# A nanobody against a bacterial TPM domain-containing protein

Target sequence: MRQALLVLLVCLCLPSAADAQRLHKEKWYQEQWCSEHGGQAEVVLSDSTRADCITATHAVEHDFGPKWAEAIGQALYYSLQTGKRAGIVLILEDQRDRVYWLRLNSTIQHFKLPIDTWAIGAGAVN

Starting nanobody: QVQLQESGGGLVQPGGSLRLSCAASGFTFSYGTMSWVRQAPGEGREWVSSIELVFGDIYYADSVKGRFTIARDNVKNTLYLLMDSLKSDDTAVYYCARSDGNVRAGKYDYWGQGTQVTVSS

Predicted structure:
């Protein structure tokens, strides 16, 4: 019984501390993805809003996992403004972010939303 | 530009071991999927193993489970395939491939040139 309590306390402390801080700013992830896909970053639209990445085919929103639902609305709006297909890159820095990836994709799939999705993590960057 | 270059193939006896490497450039191991795919003479391409780079999930074809190990070195931007207990059926050109992780995509976006593995007595 005492050994089980100690294991529980250790697990609770470690994951919570790691999740309190972002590993990188959104722009760091956006630049990697946008560059590989030949996109133009930080495009100012006619309503003075700023799209994260515009490729030949997509207007792409980058958001951290907890904002997965907000990302749907943003991606659809930028698709409307640009005439391009909606895209979301969801930033998932921790194993516990799997839930947001699942929620995003199950929602898109169930309602057949015209949105393509990618996940991006922190990787092994210097 | 994404580039993939395999190395480490060669001739080996049955029961032997090899380590394949895939040097990657033009991206970091922060998203998408890296895979090993093989093609035996006169055959179609056969998926061998994959690693999903966001969470690190690893998958193997049934034909290689327990004998092959996929690994990555994120500092060197290199994918490995450690092959043990090699059989003549493992003779093939082995390709490193990358998918960008688009949920709808079932295709590999980038391929290396391949490295030959030959298992014969």
């Amino acid at each position: 019984m005492r050994q089980a309590l100690l294991v529980l306390l250790v697990c609770l402390c470690l994951p919570s501390a790691a999740d309190a801080q972002r590993l990188h700013k959104e722009k760091w992830y956006q630049e990697q993805w946008c560059s590989e896909h030949g996109g133009q970053a930080e495009v100012v639209l006619s309503d003075s809003t700023r799209a994260d990445c515009i490729t030949a085919t997509h207007a792409v929103e980058h958001d951290f996992g907890p904002k997965w639902a907000e990302a749907i609305g943003q991606a659809l709006y930028y698709s409307l403004q640009t005439g391009k297909r909606a895209g979301i890159v969801l930033i998932l820095e921790d194993q516990r972010d799997r839930v947001y990836w699942l929620r995003l994709n199950s929602t898109i799939q169930h309602f057949k939303l015209p949105i393509d999705t990618w996940a991006i993590g922190a990787g092994a960057v210097n | 530009q994404v580039q993939l270059q395999e190395s480490g193939g060669g001739l080996v006896q049955p029961g032997g071991s090899l380590r394949l490497s895939c040097a990657a450039s033009g991206f970091t191991f922060s998203y998408g999927t890296m895979s090993w795919v093989r093609q035996a003479p006169g055959e179609g391409r056969e998926w061998v193993s994959s690693i999903e780079l966001v969470f690190g999930d690893i998958y193997y074809a049934d034909s290689v489970k327990g004998r092959f190990t996929i690994a990555r070195d994120n500092v060197k931007n290199t994918l490995y395939l450690l092959m043990d207990s090699l059989k003549s059926d493992d003779t093939a050109v082995y390709y490193c491939a990358r998918s960008d992780g688009n949920v709808r995509a079932g295709k590999y976006d980038y391929w290396g040139q391949g490295t030959q593995v030959t298992v014969s007595s």

The site on this TPM domain-containing protein has a strand, Asp116 to Ile120, with Leu92 nearby. One helix contributes Gln32, Trp33, Glu36 and His37, and another helical stretch runs from Gln95 to Gln109. The nanobody meets this surface with its three binding loops, CDR1, CDR2 and CDR3. Numbering is sequential along each chain and follows no antibody scheme.

All structures and changes in binding here come from computation, not measurement. Each variant is made from the current lead, initially the starting nanobody, and compared with it. Replacements are always in the binder.

## 1. Positions 55 and 101

Problem: Phenylalanine 55 in CDR2 lies against target Leu92, Gln95 and Arg98, with a backbone hydrogen bond to Gln95. Glycine 101 in CDR3 grazes target Thr117 and Trp118. What follows from changing phenylalanine 55 to asparagine and glycine 101 to tyrosine?

Solution: The variant scores far below the start, and no reliable complex emerges. Lost aromatic packing or crowding at the strand could be responsible.

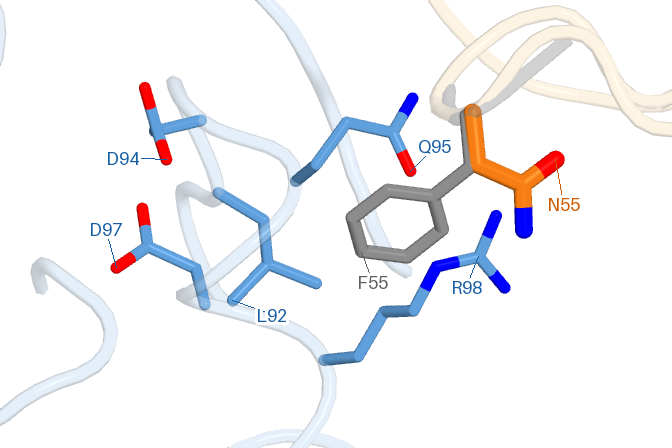
Phenylalanine 55 (gray) to asparagine (orange), overlaid on the earlier pose near target Leu92, Gln95 and Arg98 (blue). Only one of the repeated predictions is pictured each time, with dashes for its possible hydrogen bonds; the text follows the consensus of the predictions, so the two can differ.

## 2. Positions 30, 98 and 110

Problem: Serine 30 in CDR1 hydrogen-bonds to target Gln32 and Gly121. In CDR3, arginine 98 forms a salt bridge with target Glu36, which tyrosine 110 brushes. How do serine 30 to threonine, arginine 98 to tryptophan and tyrosine 110 to glutamine fare together?

Solution: Computed binding goes down sharply, leaving the binder's placement uncertain. The missing salt bridge is a plausible cause, though three simultaneous replacements cannot establish it.

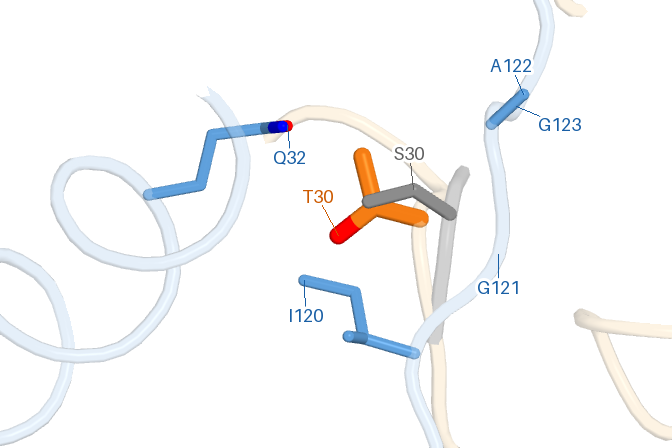
Serine 30 to threonine, overlaid on the earlier pose near target Gln32 and Gly121.

## 3. Position 102

Problem: Asparagine 102 in CDR3 rests on target Trp118. What does changing asparagine 102 to glutamine do?

Solution: Predicted affinity is higher, and this variant becomes the current lead. Gln102 retains Trp118 and adds packing and a hydrogen bond with target Asp116, although binder Tyr31 stops packing against target Glu36. The extra methylene probably lets the amide reach farther along the strand.

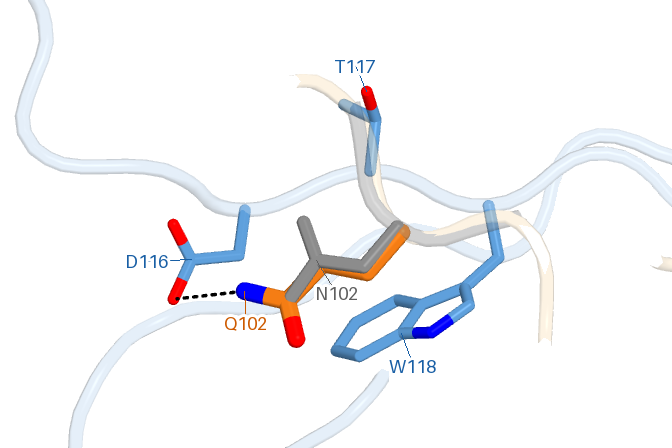
Asparagine 102 to glutamine, beside target Asp116, Thr117 and Trp118.

## 4. Positions 54, 101 and 102

Problem: Valine 54 in CDR2 nestles against target Leu92, Ala119 and Ile120. Glycine 101 skims the target strand, where glutamine 102 engages Asp116 and Trp118. What happens with valine 54 to tyrosine, glycine 101 to tryptophan and glutamine 102 to valine?

Solution: This is a much poorer predicted binder, without a dependable pose. Either new ring may be too bulky, and valine cannot make the amide's hydrogen bond.

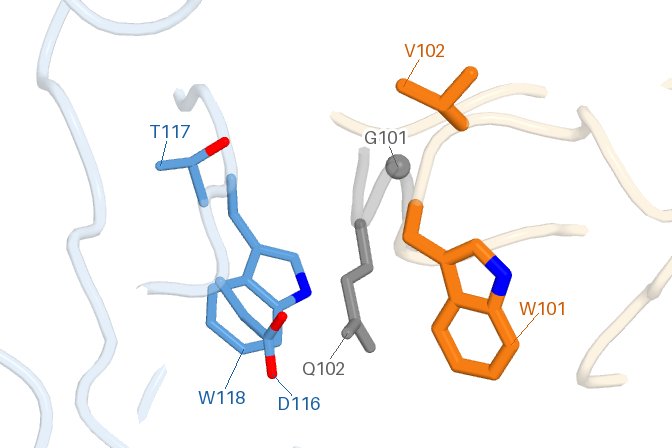
Glycine 101 to tryptophan and glutamine 102 to valine, overlaid on the earlier pose near target Asp116 to Trp118.

## 5. Position 100

Problem: Aspartate 100 in CDR3 touches and hydrogen-bonds to target His37 and Trp118. What is the effect of aspartate 100 to tyrosine?

Solution: Predicted affinity is far lower, and the contacts cannot be assigned. A compact carboxylate can accept hydrogen bonds from both rings, linking helix and strand. Tyrosine probably cannot fit that geometry.

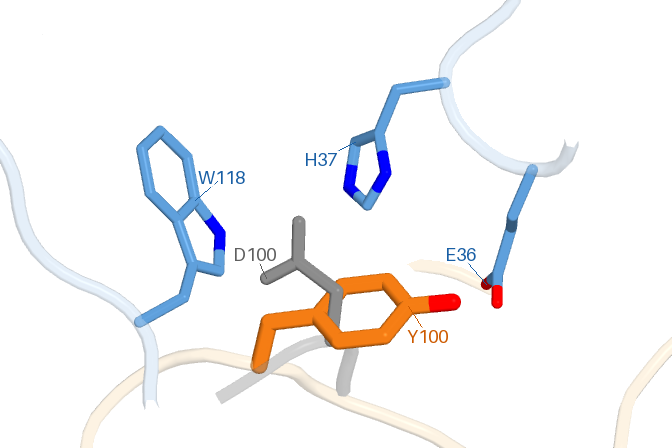
Aspartate 100 to tyrosine, overlaid on the earlier pose near target His37 and Trp118.

## 6. Positions 30 and 103

Problem: Serine 30 hydrogen-bonds to target Gln32 and pairs backbones with Gly121. Valine 103 in CDR3 touches target Trp101 and pairs backbones with Thr117. How does the design respond to serine 30 to asparagine and valine 103 to histidine?

Solution: Computed binding goes up, and both replacements are kept. Their earlier contacts persist. Asn30 adds packing against target Ile120 and another hydrogen bond to the Gly121 backbone, while His103 reaches target Asn105. Binder Tyr31 trades packing on target His37 for Glu36. Greater reach at either replaced position could explain the gain.

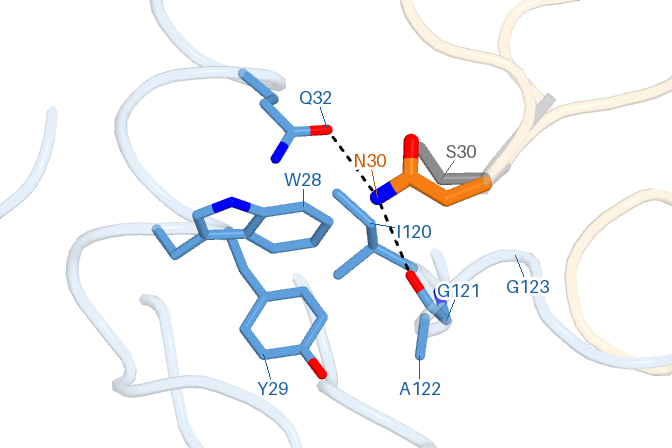
Serine 30 to asparagine, beside target Gln32, Ile120 and Gly121.

## 7. Positions 103, 104 and 105

Problem: In CDR3, histidine 103 contacts target Trp101, Asn105 and Thr117, arginine 104 now hydrogen-bonds to target Gln109, and alanine 105 has no steady partner. What comes of histidine 103 to tyrosine, arginine 104 to glycine and alanine 105 to arginine?

Solution: The variant scores above the current lead and takes its place. Tyr103 keeps histidine's contacts and extends to Gln109, while binder Tyr31 regains target His37. Neither Gly104 nor Arg105 holds a lasting target contact. The longer aromatic side chain may cover the helix better, but its neighbours could also help by reshaping the loop.

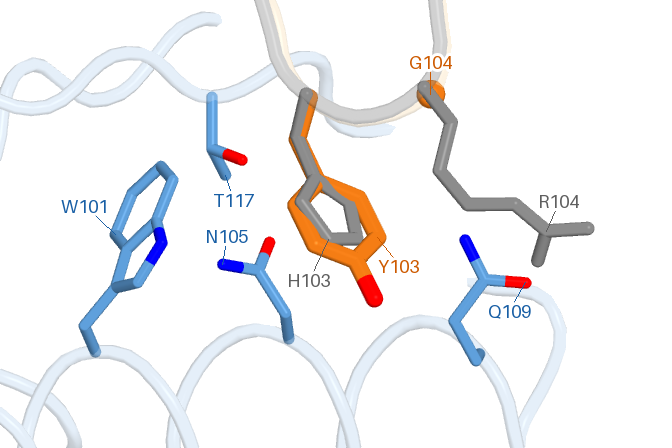
Histidine 103 to tyrosine and arginine 104 to glycine, beside target Trp101, Asn105 and Gln109.

## 8. Position 98

Problem: The binder's arginine 98 pairs with target Glu36. What results from arginine 98 to threonine?

Solution: Computed binding goes down steeply, with no trustworthy pose. Threonine is polar but short and neutral, so the likely cost is the salt bridge.

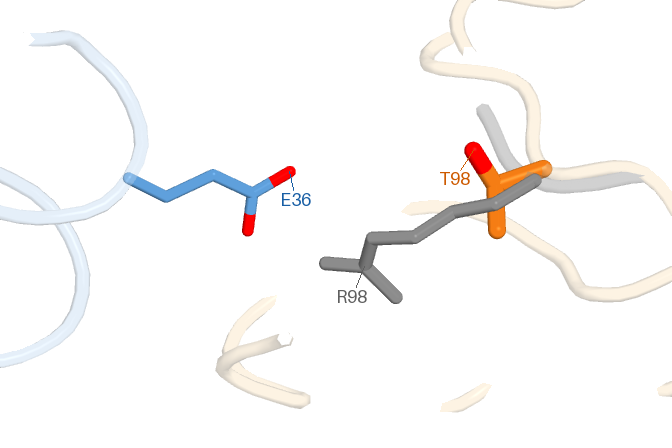
Arginine 98 to threonine, overlaid on the earlier pose near target Glu36.

## 9. Position 98

Problem: Starting from the same salt bridge to target Glu36, how does arginine 98 to alanine compare?

Solution: It scores far below the current lead and cannot be placed reliably. Alanine is unlikely to clash, which suggests that arginine's charge and reach are what is missed.

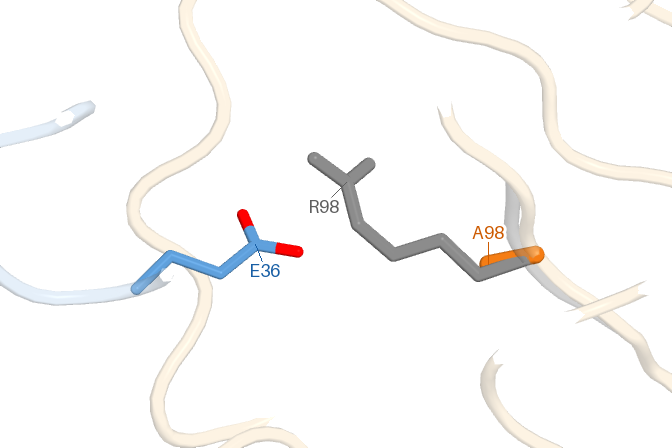
Arginine 98 to alanine, overlaid on the earlier pose near target Glu36.

## 10. Position 103

Problem: Tyrosine 103 lies along target Trp101, Asn105 and Gln109, its backbone bonded to Thr117. What does tyrosine 103 to isoleucine do?

Solution: Predicted affinity is much lower, and the interface is unresolved. Isoleucine probably cannot span the helix as the ring does. Yet the similar valine serves in earlier leads, so the penalty may depend on the replacements made since.

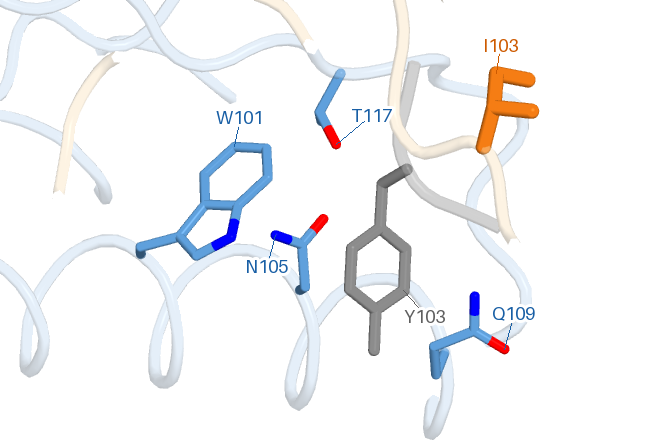
Tyrosine 103 to isoleucine, overlaid on the earlier pose near target Trp101, Asn105 and Gln109.

## 11. Position 31

Problem: Tyrosine 31 in CDR1 sits among target Trp33, Glu36, His37 and Ile120, hydrogen-bonding to Glu36. How does tyrosine 31 to aspartate fare?

Solution: The result is a far poorer predicted binder with no settled pose. Aspartate gives up broad aromatic packing and would bring a negative charge near Glu36, both probably costly.

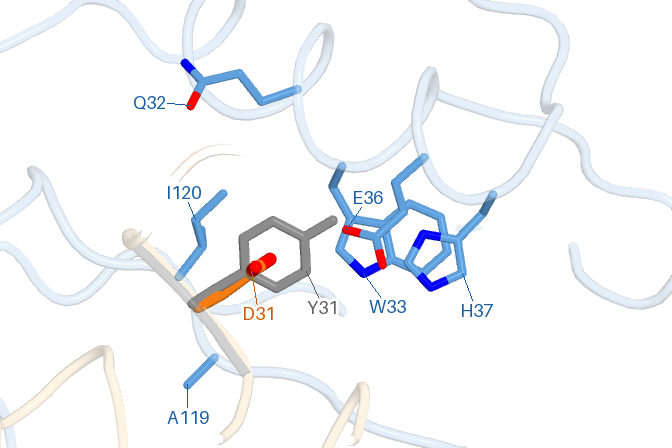
Tyrosine 31 to aspartate, overlaid on the earlier pose near target Trp33, Glu36, His37 and Ile120.

## 12. Positions 102 and 103

Problem: Glutamine 102 now rests against target Asp116 and Trp118 without its earlier hydrogen bond. Tyrosine 103 covers target Trp101, Asn105 and Gln109. What follows from glutamine 102 to asparagine with tyrosine 103 to arginine?

Solution: Computed binding goes down a long way. Asn102 only grazes the strand, and Arg103 finds no stable partner. Binder Thr28 gains a hydrogen bond to target Glu36, but binder Arg98 loses its salt bridge and Asp100 its packing on target Trp118. The disturbance appears to spread along CDR3.

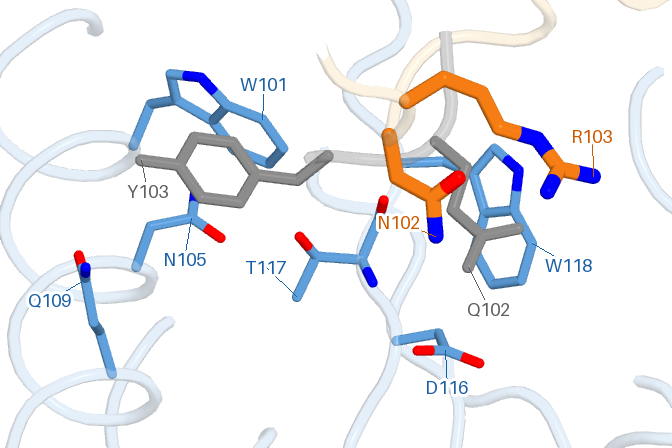
Glutamine 102 to asparagine and tyrosine 103 to arginine, with target Trp101, Asn105, Asp116 and Trp118.

## 13. Positions 31, 98 and 100

Problem: Tyrosine 31 and arginine 98 both engage target Glu36, while aspartate 100 bonds to target His37 and Trp118. What happens with tyrosine 31 to histidine, arginine 98 to serine and aspartate 100 to lysine?

Solution: The variant scores far below the current lead, yielding no credible complex. Losing arginine might suffice, given variants 8 and 9, but the smaller ring and reversed charge may contribute.

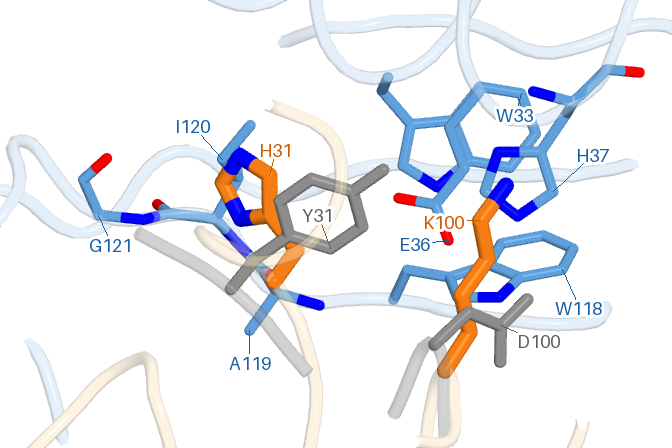
Tyrosine 31 to histidine and aspartate 100 to lysine, overlaid on the earlier pose near target Glu36, His37 and Trp118.

## 14. Positions 27, 54 and 103

Problem: Phenylalanine 27 in CDR1 brushes target Glu36, valine 54 meets target Leu92, Ala119 and Ile120, and tyrosine 103 lines the helix bearing target Trp101. How do phenylalanine 27 to serine, valine 54 to serine and tyrosine 103 to tryptophan perform?

Solution: Predicted affinity is far lower, and the pose is uncertain. The serines remove hydrophobic surface that may support CDR1 or the interface, so tryptophan's own effect remains unknown.

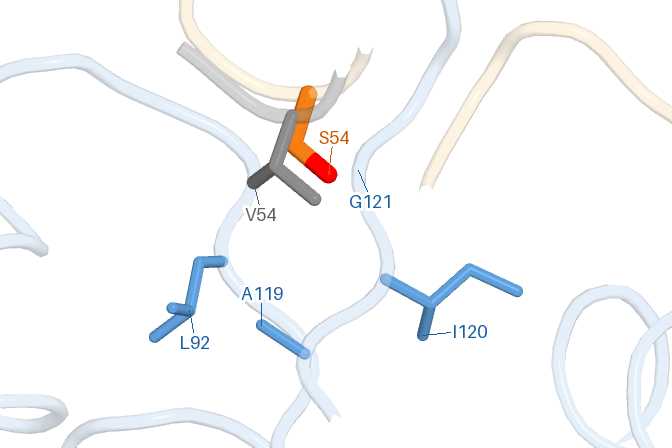
Valine 54 to serine, overlaid on the earlier pose near target Leu92, Ala119 and Ile120.

## 15. Position 102

Problem: Glutamine 102 lies against target Asp116 and Trp118. What does glutamine 102 to leucine bring?

Solution: Leucine makes a much poorer predicted binder, with no reliable contacts to inspect. A branched, nonpolar side chain probably suits the charged Asp116 less well than a flexible amide.

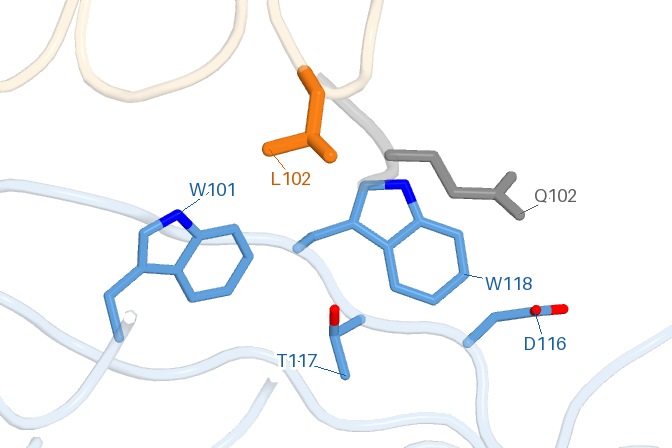
Glutamine 102 to leucine, overlaid on the earlier pose near target Asp116 and Trp118.

## 16. Positions 102 and 103

Problem: Glutamine 102 meets the target strand at Asp116 and Trp118, and tyrosine 103 covers the adjoining helix. What about glutamine 102 to asparagine with tyrosine 103 to isoleucine?

Solution: The pair scores far below the current lead and has no convincing pose. Isoleucine alone is already costly, and shortening the neighbouring amide does not rescue it.

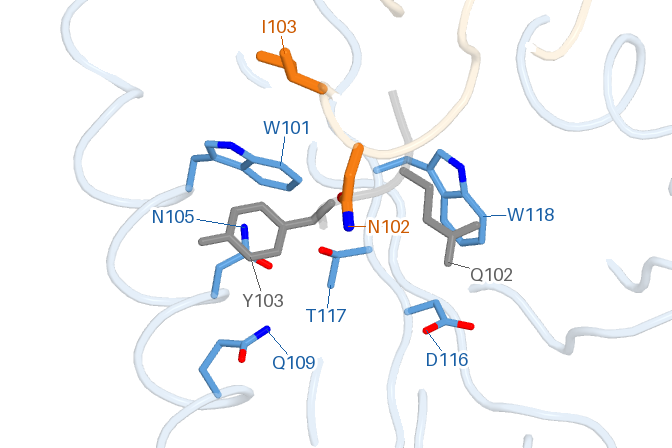
Glutamine 102 to asparagine and tyrosine 103 to isoleucine, overlaid on the earlier pose near target Trp101, Asp116 and Trp118.

## 17. Position 29

Problem: Phenylalanine 29 in CDR1 makes glancing contact with target Gly123. What is the effect of phenylalanine 29 to tyrosine?

Solution: Predicted affinity is essentially unchanged, and the current lead stays. The new ring likewise only skims Gly123, so its hydroxyl apparently adds little.

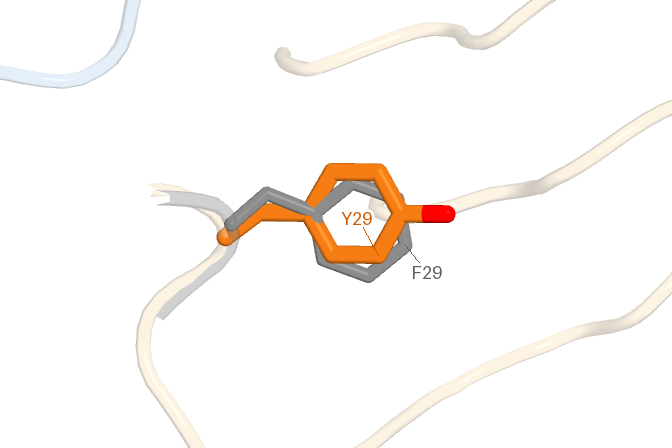
Phenylalanine 29 to tyrosine, with no target residue near enough to draw.

## 18. Positions 102 and 103

Problem: Glutamine 102 touches target Asp116 and Trp118, and tyrosine 103 spans target Trp101, Asn105 and Gln109. How do glutamine 102 to asparagine and tyrosine 103 to valine fare?

Solution: Computed binding goes down heavily, and no clear pose remains. Shorter side chains presumably cover less of the target. Both are starting residues, however, so contacts alone do not explain the lost pose; the altered neighbours at 104 and 105 may matter.

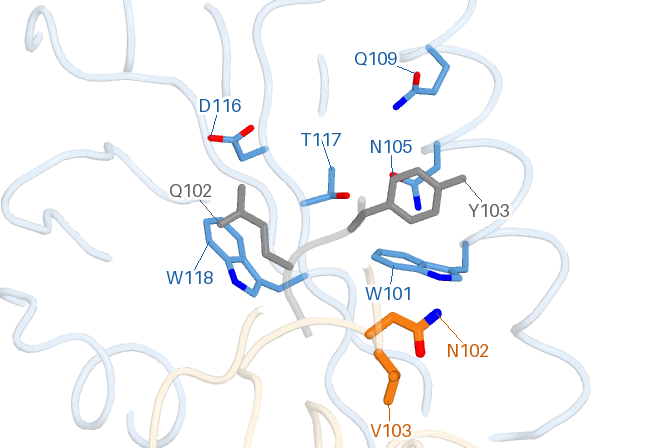
Glutamine 102 to asparagine and tyrosine 103 to valine, overlaid on the earlier pose near target Trp101, Asp116 and Trp118.

## What the predictions favor

Variant 7 is the best design and a far better predicted binder than the start, with a confidently modelled interface. It carries Asn30, Gln102, Tyr103, Gly104 and Arg105.

Final sequence: QVQLQESGGGLVQPGGSLRLSCAASGFTFNYGTMSWVRQAPGEGREWVSSIELVFGDIYYADSVKGRFTIARDNVKNTLYLLMDSLKSDDTAVYYCARSDGQYGRGKYDYWGQGTQVTVSS

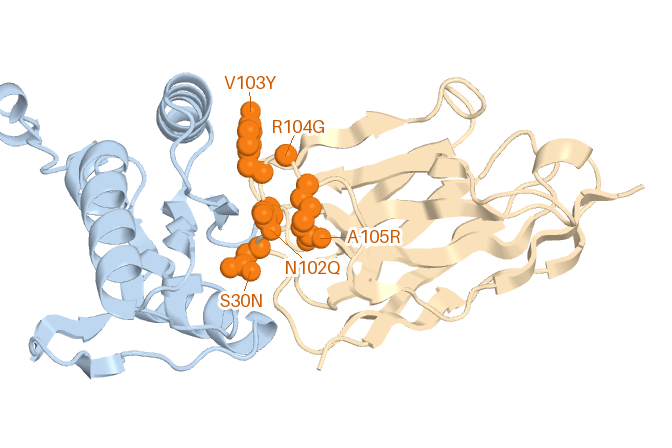
The final complex, with the target pale blue, the binder pale orange and side chains that differ from the start as orange spheres.

Around target Glu36 and His37, the predictions favor an aromatic hydrogen-bond donor at binder position 31, a long positive side chain at 98 and a compact carboxylate at 100. Along the strand and the other helix, they favor glutamine at 102 and tyrosine at 103, whose backbone pairs with target Thr117. Single replacements support each choice.

Evidence is less direct for a small amide at binder position 30 and for hydrophobic Val54 and Phe55 against target Leu92, since these change only in combination. Position 29 accepts either phenylalanine or tyrosine.

The predictions argue against removing the charge at binder position 98, or placing aspartate at 31, a bulky ring at 100, leucine at 102 or, in the final loop, a branched aliphatic residue at 103. Large rings in place of binder Gly101 are also suspect, though never tested alone.